Engineer: The target is a DUF302 domain-containing protein from Rhodobacterales, and the binder is a nanobody (VHH) of 112 residues. Both chains are numbered sequentially as shown, so nanobody positions don't follow an antibody numbering scheme.
Target: MVTRESPYSVLVTIDRLSQVVTEAGGRVFARIDHAQGARAVSMDLRPTELLIFGNPQLGTPVMQMSQTVGLDLPLRALAWEDEDGTVYLSHPRAEAIVFIHGIDPESEDVQRINTVVDNLISQALAEE
Starting nanobody, the first parent sequence: EVQLVESGGGLVQAGGSLRLSCVASGITLGNGFLAWYRQPPGNERDWVATILSGRATYADSVKGRFTVSRDNAKNTLYLQMNSLEPEDTATYYCWDQKALIWGQGTLVTVSS

This is the structural model for those sequences.
Amino acid sequence: MVTRESPYSVLVTIDRLSQVVTEAGGRVFARIDHAQGARAVSMDLRPTELLIFGNPQLGTPVMQMSQTVGLDLPLRALAWEDEDGTVYLSHPRAEAIVFIHGIDPESEDVQRINTVVDNLISQALAEE
Amino acid sequence: EVQLVESGGGLVQAGGSLRLSCVASGITLGNGFLAWYRQPPGNERDWVATILSGRATYADSVKGRFTVSRDNAKNTLYLQMNSLEPEDTATYYCWDQKALIWGQGTLVTVSS
Repeated sequence: MVTRESPYSVLVTIDRLSQVVTEAGGRVFARIDHAQGARAVSMDLRPTELLIFGNPQLGTPVMQMSQTVGLDLPLRALAWEDEDGTVYLSHPRAEAIVFIHGIDPESEDVQRINTVVDNLISQALAEE
Repeated sequence: EVQLVESGGGLVQAGGSLRLSCVASGITLGNGFLAWYRQPPGNERDWVATILSGRATYADSVKGRFTVSRDNAKNTLYLQMNSLEPEDTATYYCWDQKALIWGQGTLVTVSS
């Protein structure tokens, strides 16, 4: 699990990551606002939002090694606010994504996921 | 057939400047998502700078000293490195985020 501090709100963090993913030629599949879900059942949850995104050019080679990794794709990142109001952006490392599928975590195709995601996150969190 | 080729590395004294080039062939860089990384000797590859749609962002360690730019007519990404420090010694790689490819790298050595 990689967690980085965001200088933006949860909403703006996910907006920025969504834009960066799209500009990089990836695809945004969904945004899931968990805090909104909590409110719908009259419960409290600090701001928490999931982005589901991917690129078949990135994911297909890994699925060719084991199709079951499709259970853990497309990629995910979670923006969330702690009790002090600090916002974070968390995502699994590619090694964690492929672990249960018996794929070599050191393969170039797996490590390419880390390179892509690290750059997307860095751009989303960059201050203007 | 699809390649990124870095050049412009070399030996430079601390305080000096270098300009790195990354020439693409087999693909068009355009307004793409392009980055520079560096790998210091014996260490992991570190992010240096990114350019996306004309907007550049930088790692804190290089902000104010390095400038990324591109020339679409020459299909080339540049890294202007000023006020170089010994800690900038590394092999520098360009990365194309859309094509998912690395260049071969160019070595920069900064002597004290």
What does the site look like?

Analyst: It is mostly helical. Target residues V20, A24, L58, V116 and L120 offer greasy surface. Around them sit polar Q57, N119, S122 and Q123, and charged R16, E23, E108 and R112. In the starting model, CDR1 contributes F33; CDR2 contributes T50, L52, R55 and T57; CDR3 contributes W95, Q97, K98 and L100. Everything here, poses and outcomes alike, is a structure prediction model's opinion of the interface and not a laboratory measurement, so whether any of these nanobodies really binds is unknown.

Engineer: Start in CDR2 with L52F. Does this mutant retain, exceed or fall short of the parent sequence's binding?

Analyst: The parent's L52 lies against target residue E23. The mutant is predicted to fall short, so the parent sequence stays. The model gives no trustworthy placement for F52, so there are no new contacts to read. Phenylalanine is bulkier than leucine, and the extra size may not fit here.

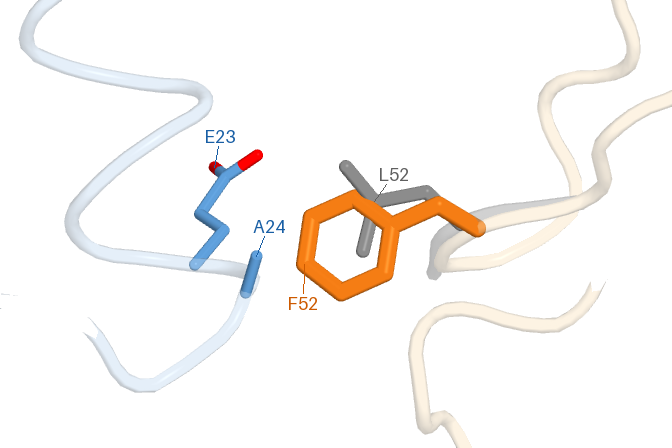
Close-up of L52F, with the old side chain in gray, the new one in orange and target residues E23 and A24 in blue. Throughout, dashed lines are the polar contacts of just the one model drawn; the description keeps to bonds found in a majority of the models.

Engineer: Next is CDR3, with L100K. Which way does this change push binding?

Analyst: L100 rests on target residues Q57 and R112. The predicted direction is downward, and the change is dropped. K100 has no reliably modelled position. A likely reason is charge: lysine puts a positive group where the neighbor, R112, is already positive.

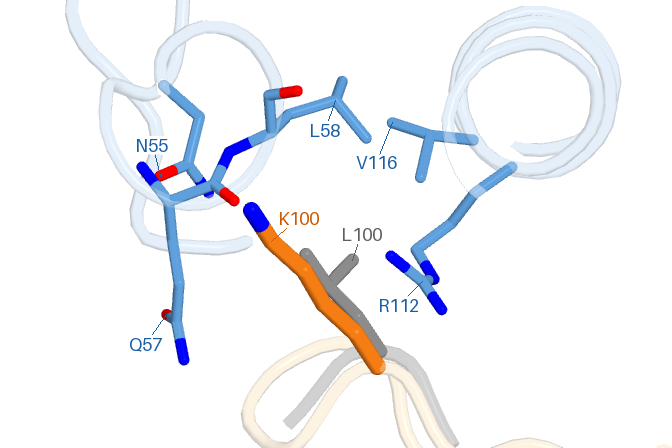
Close-up of L100K laid onto the earlier design's pose, with target residues Q57, L58, R112 and V116 among those drawn.

Engineer: Same position, L100P. Keep, cut or indifferent?

Analyst: The starting point is the same leucine, touching Q57 and R112. Cut; binding is predicted to worsen, and the parent sequence is unchanged. The model can't settle on a pose for P100 either. Proline is smaller than leucine and stiffens the backbone, so it may cover the target less well.

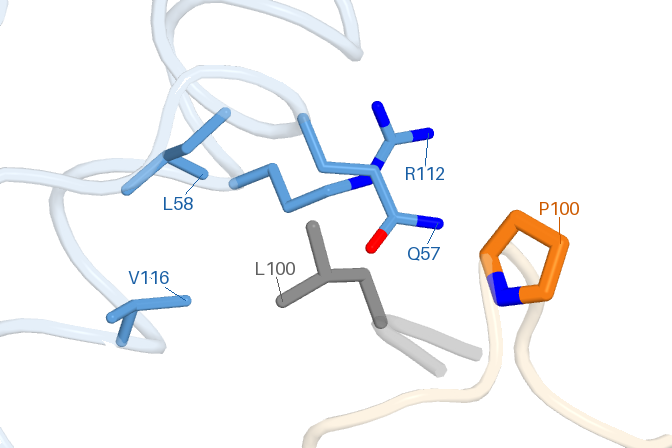
Close-up of L100P laid onto the earlier design's pose, with target residues Q57, L58, R112 and V116.

Engineer: Now K98W, also in CDR3. Would you expect it to raise or lower binding?

Analyst: K98 lies against A24 of the target, a small residue. Lower it, most likely; the mutant is predicted to be worse and isn't carried forward. W98 can't be placed with confidence. Tryptophan is much bulkier than lysine and gives up its charge, and either difference could be the problem.

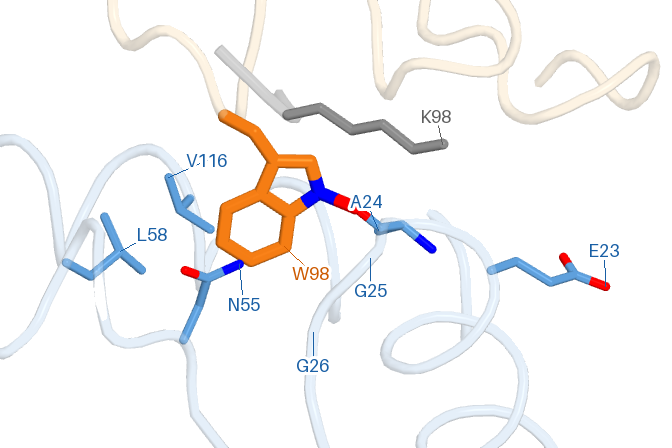
Close-up of K98W, with target residues A24, E23, L58 and V116 among those drawn.

Engineer: Back in CDR2, A56T. Retains, exceeds or falls short?

Analyst: A56 has no steady contact with the target. The mutant is predicted to exceed the parent sequence, by a plain margin, and becomes the new parent. T56 doesn't make a steady contact either. The one recorded gain is elsewhere: the nanobody's framework residue Y37 now hydrogen-bonds to the backbone of target residue T115. How a change at position 56 would bring that about isn't clear from the contacts.

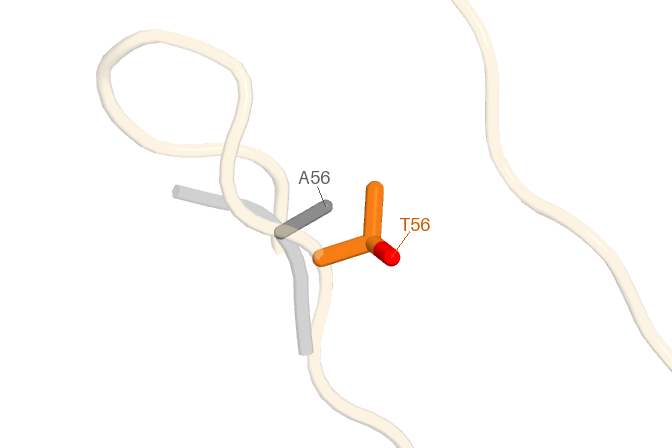
Close-up of A56T, with no target residue close enough to be drawn.

Engineer: With T56 in place, take A35G in CDR1. Which way does binding go?

Analyst: A35 only grazes target residue N119. Even so, the prediction is sharply downward, and the parent sequence holds. The model offers no dependable pose for G35. So slight a contact doesn't explain so large a drop. Glycine is smaller and more flexible than alanine, so the loss may lie in how the nanobody holds its own shape.

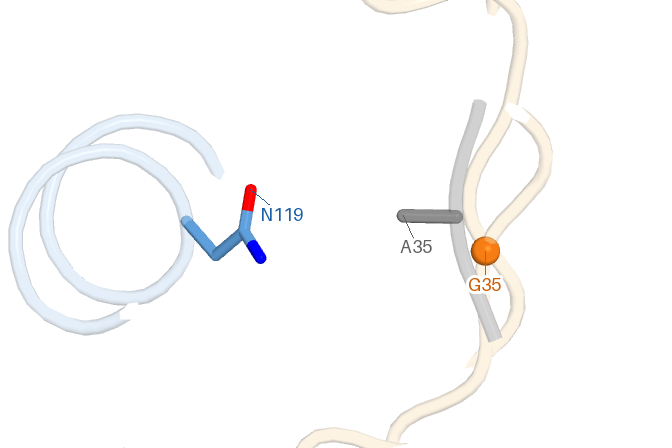
Close-up of A35G, with target residue N119.

Engineer: F33L, also in CDR1. Keep, cut or indifferent?

Analyst: F33 is a broad aromatic contact, touching V20, A24, N119 and Q123 on the target. Keep; binding is predicted to improve by a large margin, and L33 joins T56 in the parent sequence. L33 itself touches less, only A24 and N119. Around it, L52 picks up V20 and Q123, and Y37 trades its bond to the T115 backbone for one to N119. Q97 loses its contacts with N119. Perhaps the smaller leucine makes room for its neighbors to sit better.

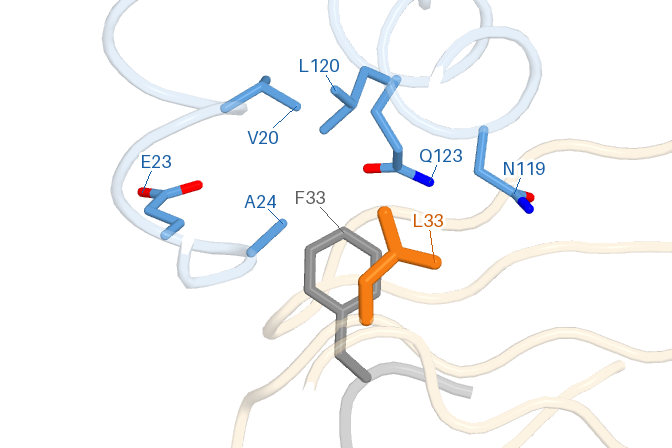
Close-up of F33L, with target residues V20, E23, A24, N119, L120 and Q123.

Engineer: Return to CDR3 with L100G. Raise or lower?

Analyst: In the current parent, L100 covers Q57, L58 and R112. Lower it, most likely, and by a lot; L100 stays. No credible position emerges for G100. Glycine has no side chain to replace leucine's greasy contact, which is the probable cost.

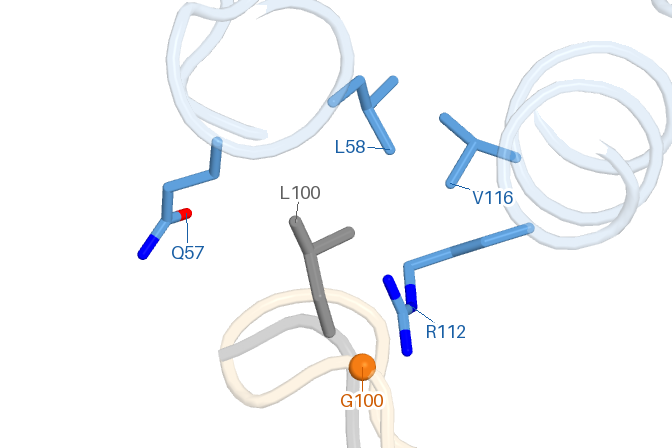
Close-up of L100G, with target residues Q57, L58, R112 and V116.

Engineer: T50Y, in CDR2. Does it retain, exceed or fall short?

Analyst: T50 hydrogen-bonds to target residue N119 and sits against Q123. The mutant is predicted to fall far short, so the parent sequence is kept. Y50 is left without a clear pose. Tyrosine can still hydrogen-bond, so polarity alone is a poor explanation; its much larger ring may crowd a spot that suits a small side chain.

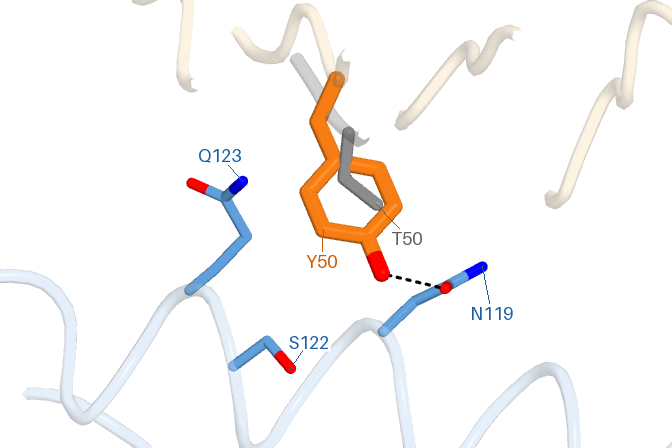
Close-up of T50Y, with target residues N119, S122 and Q123.

Engineer: Q97P, in CDR3. Which direction?

Analyst: Q97's side chain hydrogen-bonds to the backbone of V116 and lies against that residue. Strongly downward, by prediction, and the change is discarded. P97 is left with only a light touch on R112 and V116. L33 swaps A24 for L120, L52 gains A24, and R55 gains a salt bridge with E23 but loses A126, while W95 loses R112. Proline's side chain can't hydrogen-bond, so the missing bond to V116 probably matters, and the gains don't make up for it.

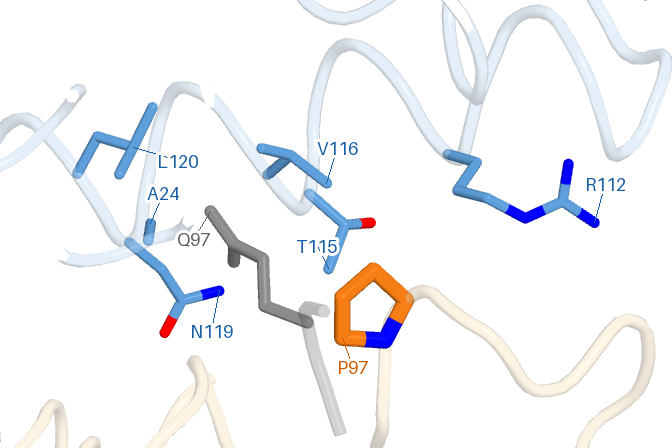
Close-up of Q97P, with target residues A24, R112, T115, V116, N119 and L120.

Engineer: R55D, in CDR2. Keep, cut or indifferent?

Analyst: R55 is busy. Its side chain and its backbone both hydrogen-bond to Q123, it lies against Q123 and A126, and it forms a salt bridge with E128. It also sits near R16, a like charge. Cut; binding is predicted to worsen greatly, and R55 remains. D55 gets no firm placement. Aspartate is shorter and negative, which suits R16 on paper but not E128, and it probably can't reach as much of the surface.

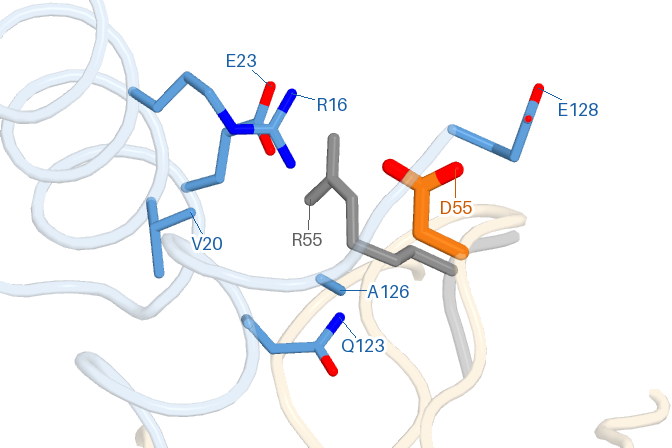
Close-up of R55D, with target residues R16, V20, E23, Q123, A126 and E128.

Engineer: W95V, in CDR3. Raise or lower?

Analyst: W95 spreads over target residues R112 and T115. Lower it, most likely, with a large predicted drop; the parent sequence doesn't move. V95 has no pose worth reading. Valine is far smaller and lacks the aromatic surface, so it likely leaves much of that contact unfilled.

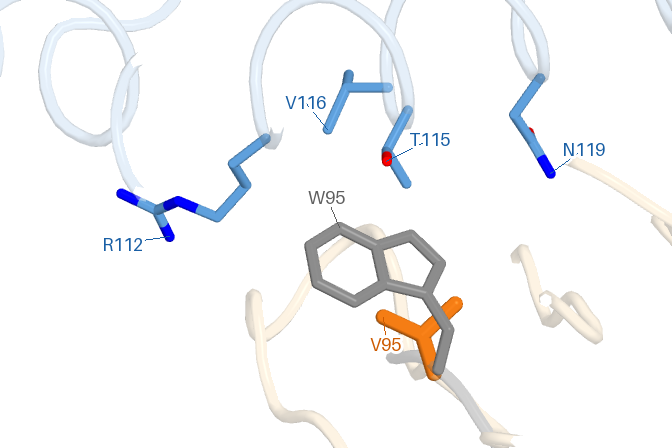
Close-up of W95V, with target residues R112, T115, V116 and N119.

Engineer: Position 55 again, this time R55E. Retains, exceeds or falls short?

Analyst: The same arginine contacts are at stake: Q123, A126 and E128, with R16 close by. The mutant is predicted to fall far short, so the arginine stays. E55 isn't confidently placed. Glutamate is longer than aspartate but still negative, so the shared reversal of charge, facing E128, is a reasonable suspect.

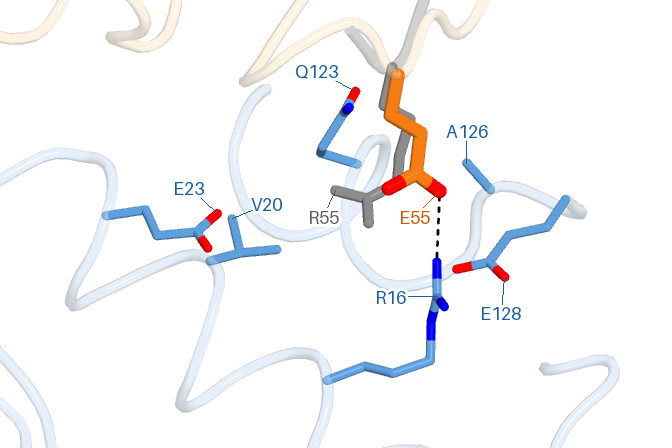
Close-up of R55E, with target residues R16, V20, E23, Q123, A126 and E128.

Engineer: K98I, in CDR3. Which way?

Analyst: In this parent, K98 makes only faint contact with A24 and Q57. Sharply downward, by prediction, and K98 is retained. I98 makes the same faint contacts, so they explain nothing. Elsewhere, L100's backbone gains a hydrogen bond to R112, but R55 loses A126 and T57 loses its hydrogen bonds to S122 and Q123. Those CDR2 losses may account for part of the drop. Isoleucine also lacks lysine's charge, as tryptophan did.

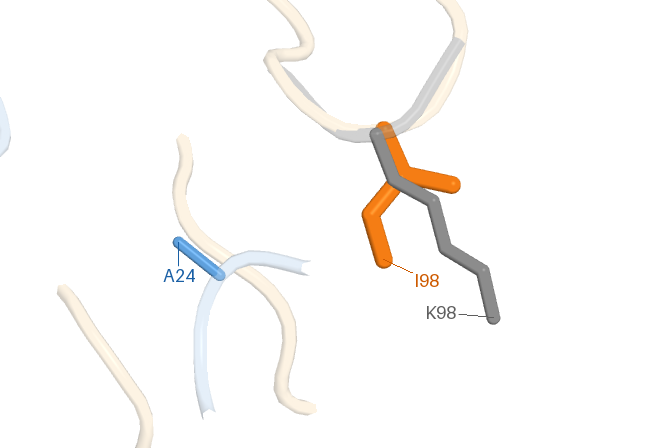
Close-up of K98I, with target residue A24.

Engineer: L52V, in CDR2. Keep, cut or indifferent?

Analyst: L52 now touches V20, E23 and Q123. Cut; binding is predicted to worsen, plainly though not drastically, and the parent sequence stands. V52 keeps E23 and Q123 but loses V20. R55 gains a salt bridge with E23 and moves away from R16, yet gives up its backbone hydrogen bond to Q123 and its packing there. Q97 gains contacts with A24 and N119. Valine is a little shorter than leucine, which may be why V20 goes uncovered.

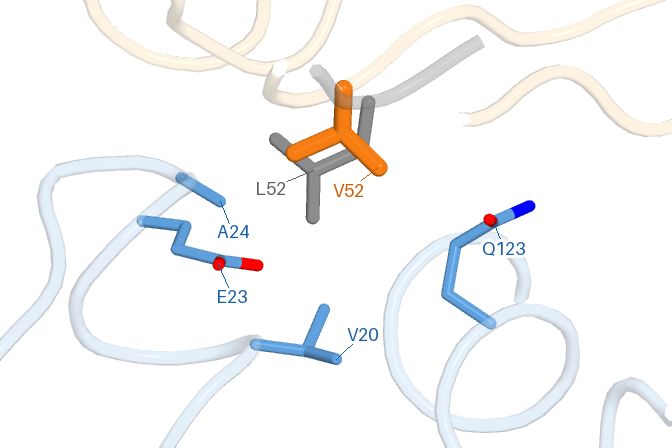
Close-up of L52V, with target residues V20, E23, A24 and Q123.

Engineer: A third option at 55: R55Y. Raise or lower?

Analyst: The arginine's contacts are as before: Q123, A126 and E128, near R16. Lower it, most likely, and by a wide predicted margin; the change isn't adopted. Y55 keeps only the backbone hydrogen bond to Q123. Q97 gains a hydrogen bond to N119, while T57 loses one to S122. Tyrosine is neutral, so it can't replace the salt bridge, and the arginine side chain's other contacts go too.

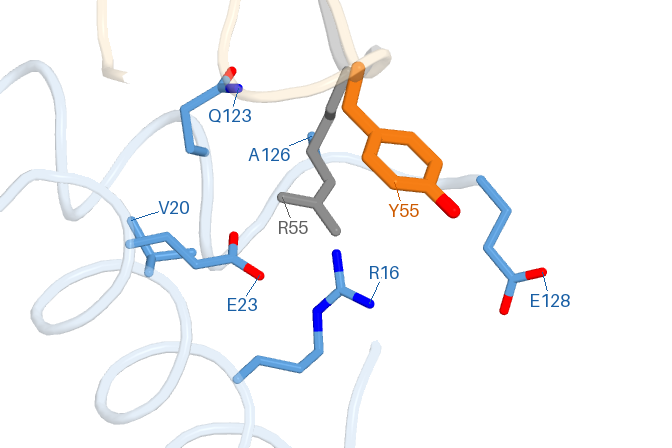
Close-up of R55Y, with target residues R16, V20, E23, Q123, A126 and E128.

Engineer: A99L, in CDR3. Does it retain, exceed or fall short?

Analyst: A99 barely brushes target residue Q57. The mutant is predicted to exceed the parent sequence, by a plain margin, and replaces it. L99 has no steady target contact, and R55 loses its salt bridge with E128. Nothing in the contacts explains the gain.

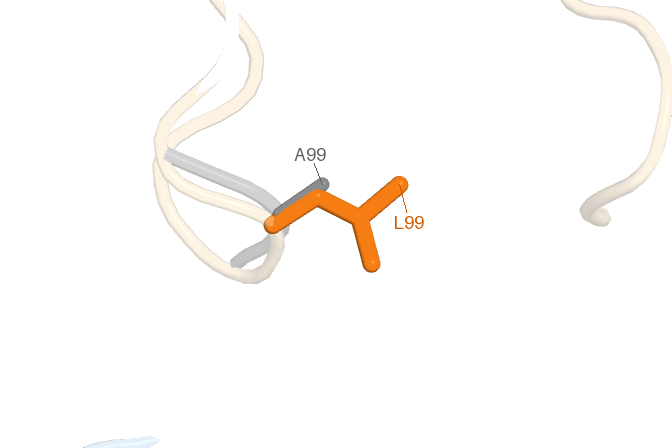
Close-up of A99L, with no target residue close enough to be drawn.

Engineer: Which sequence is the overall best?

Analyst: The last parent sequence, carrying F33L, A56T and A99L. It is predicted to be far better than the starting nanobody, with a confidently modelled interface.
Final nanobody: EVQLVESGGGLVQAGGSLRLSCVASGITLGNGLLAWYRQPPGNERDWVATILSGRTTYADSVKGRFTVSRDNAKNTLYLQMNSLEPEDTATYYCWDQKLLIWGQGTLVTVSS

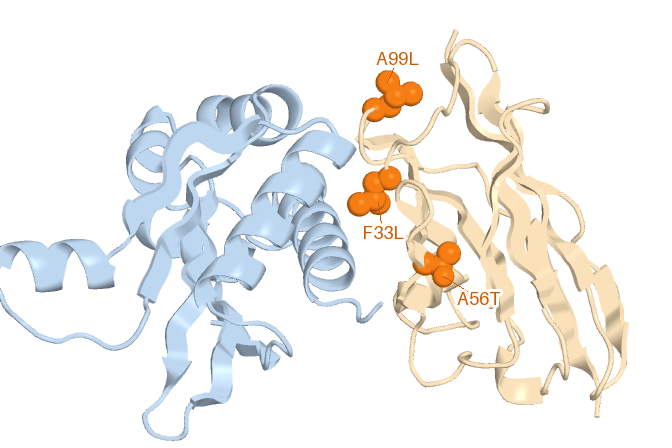
The whole final complex, with the target in pale blue, the binder in pale orange and the side chains that differ from the start as orange spheres.

Engineer: So what does this target want from a binder?

Analyst: The predictions favor a greasy, mid-sized side chain at 52, where leucine does better than larger phenylalanine or shorter valine, set against V20, E23 and Q123. They favor leucine at 100 too, over Q57, L58 and R112; lysine, proline and glycine all do worse there. At 95 they favor a broad aromatic against R112 and T115, though only valine was tried instead.

Polar contacts matter alongside these. A small hydroxyl residue at 50 serves N119 and Q123, and glutamine at 97 reaches the V116 backbone. T57 hydrogen-bonds to S122 and Q123 in the final model, but was never changed itself. Arginine is favored at 55, where acidic residues and tyrosine all fare much worse. Its value can't rest on the E128 salt bridge alone, since the final design lacks it and is still predicted to improve.

At 33, leucine beats phenylalanine, a reminder that a bigger contact isn't always a better one. The gains from T56 and L99, and the preference for lysine at 98 and alanine at 35, are predicted but poorly explained by contacts. What to avoid, then, is added bulk at 50 or 52, negative charge at 55, positive charge at 100, proline at 97 or 100, and glycine at 35 or 100.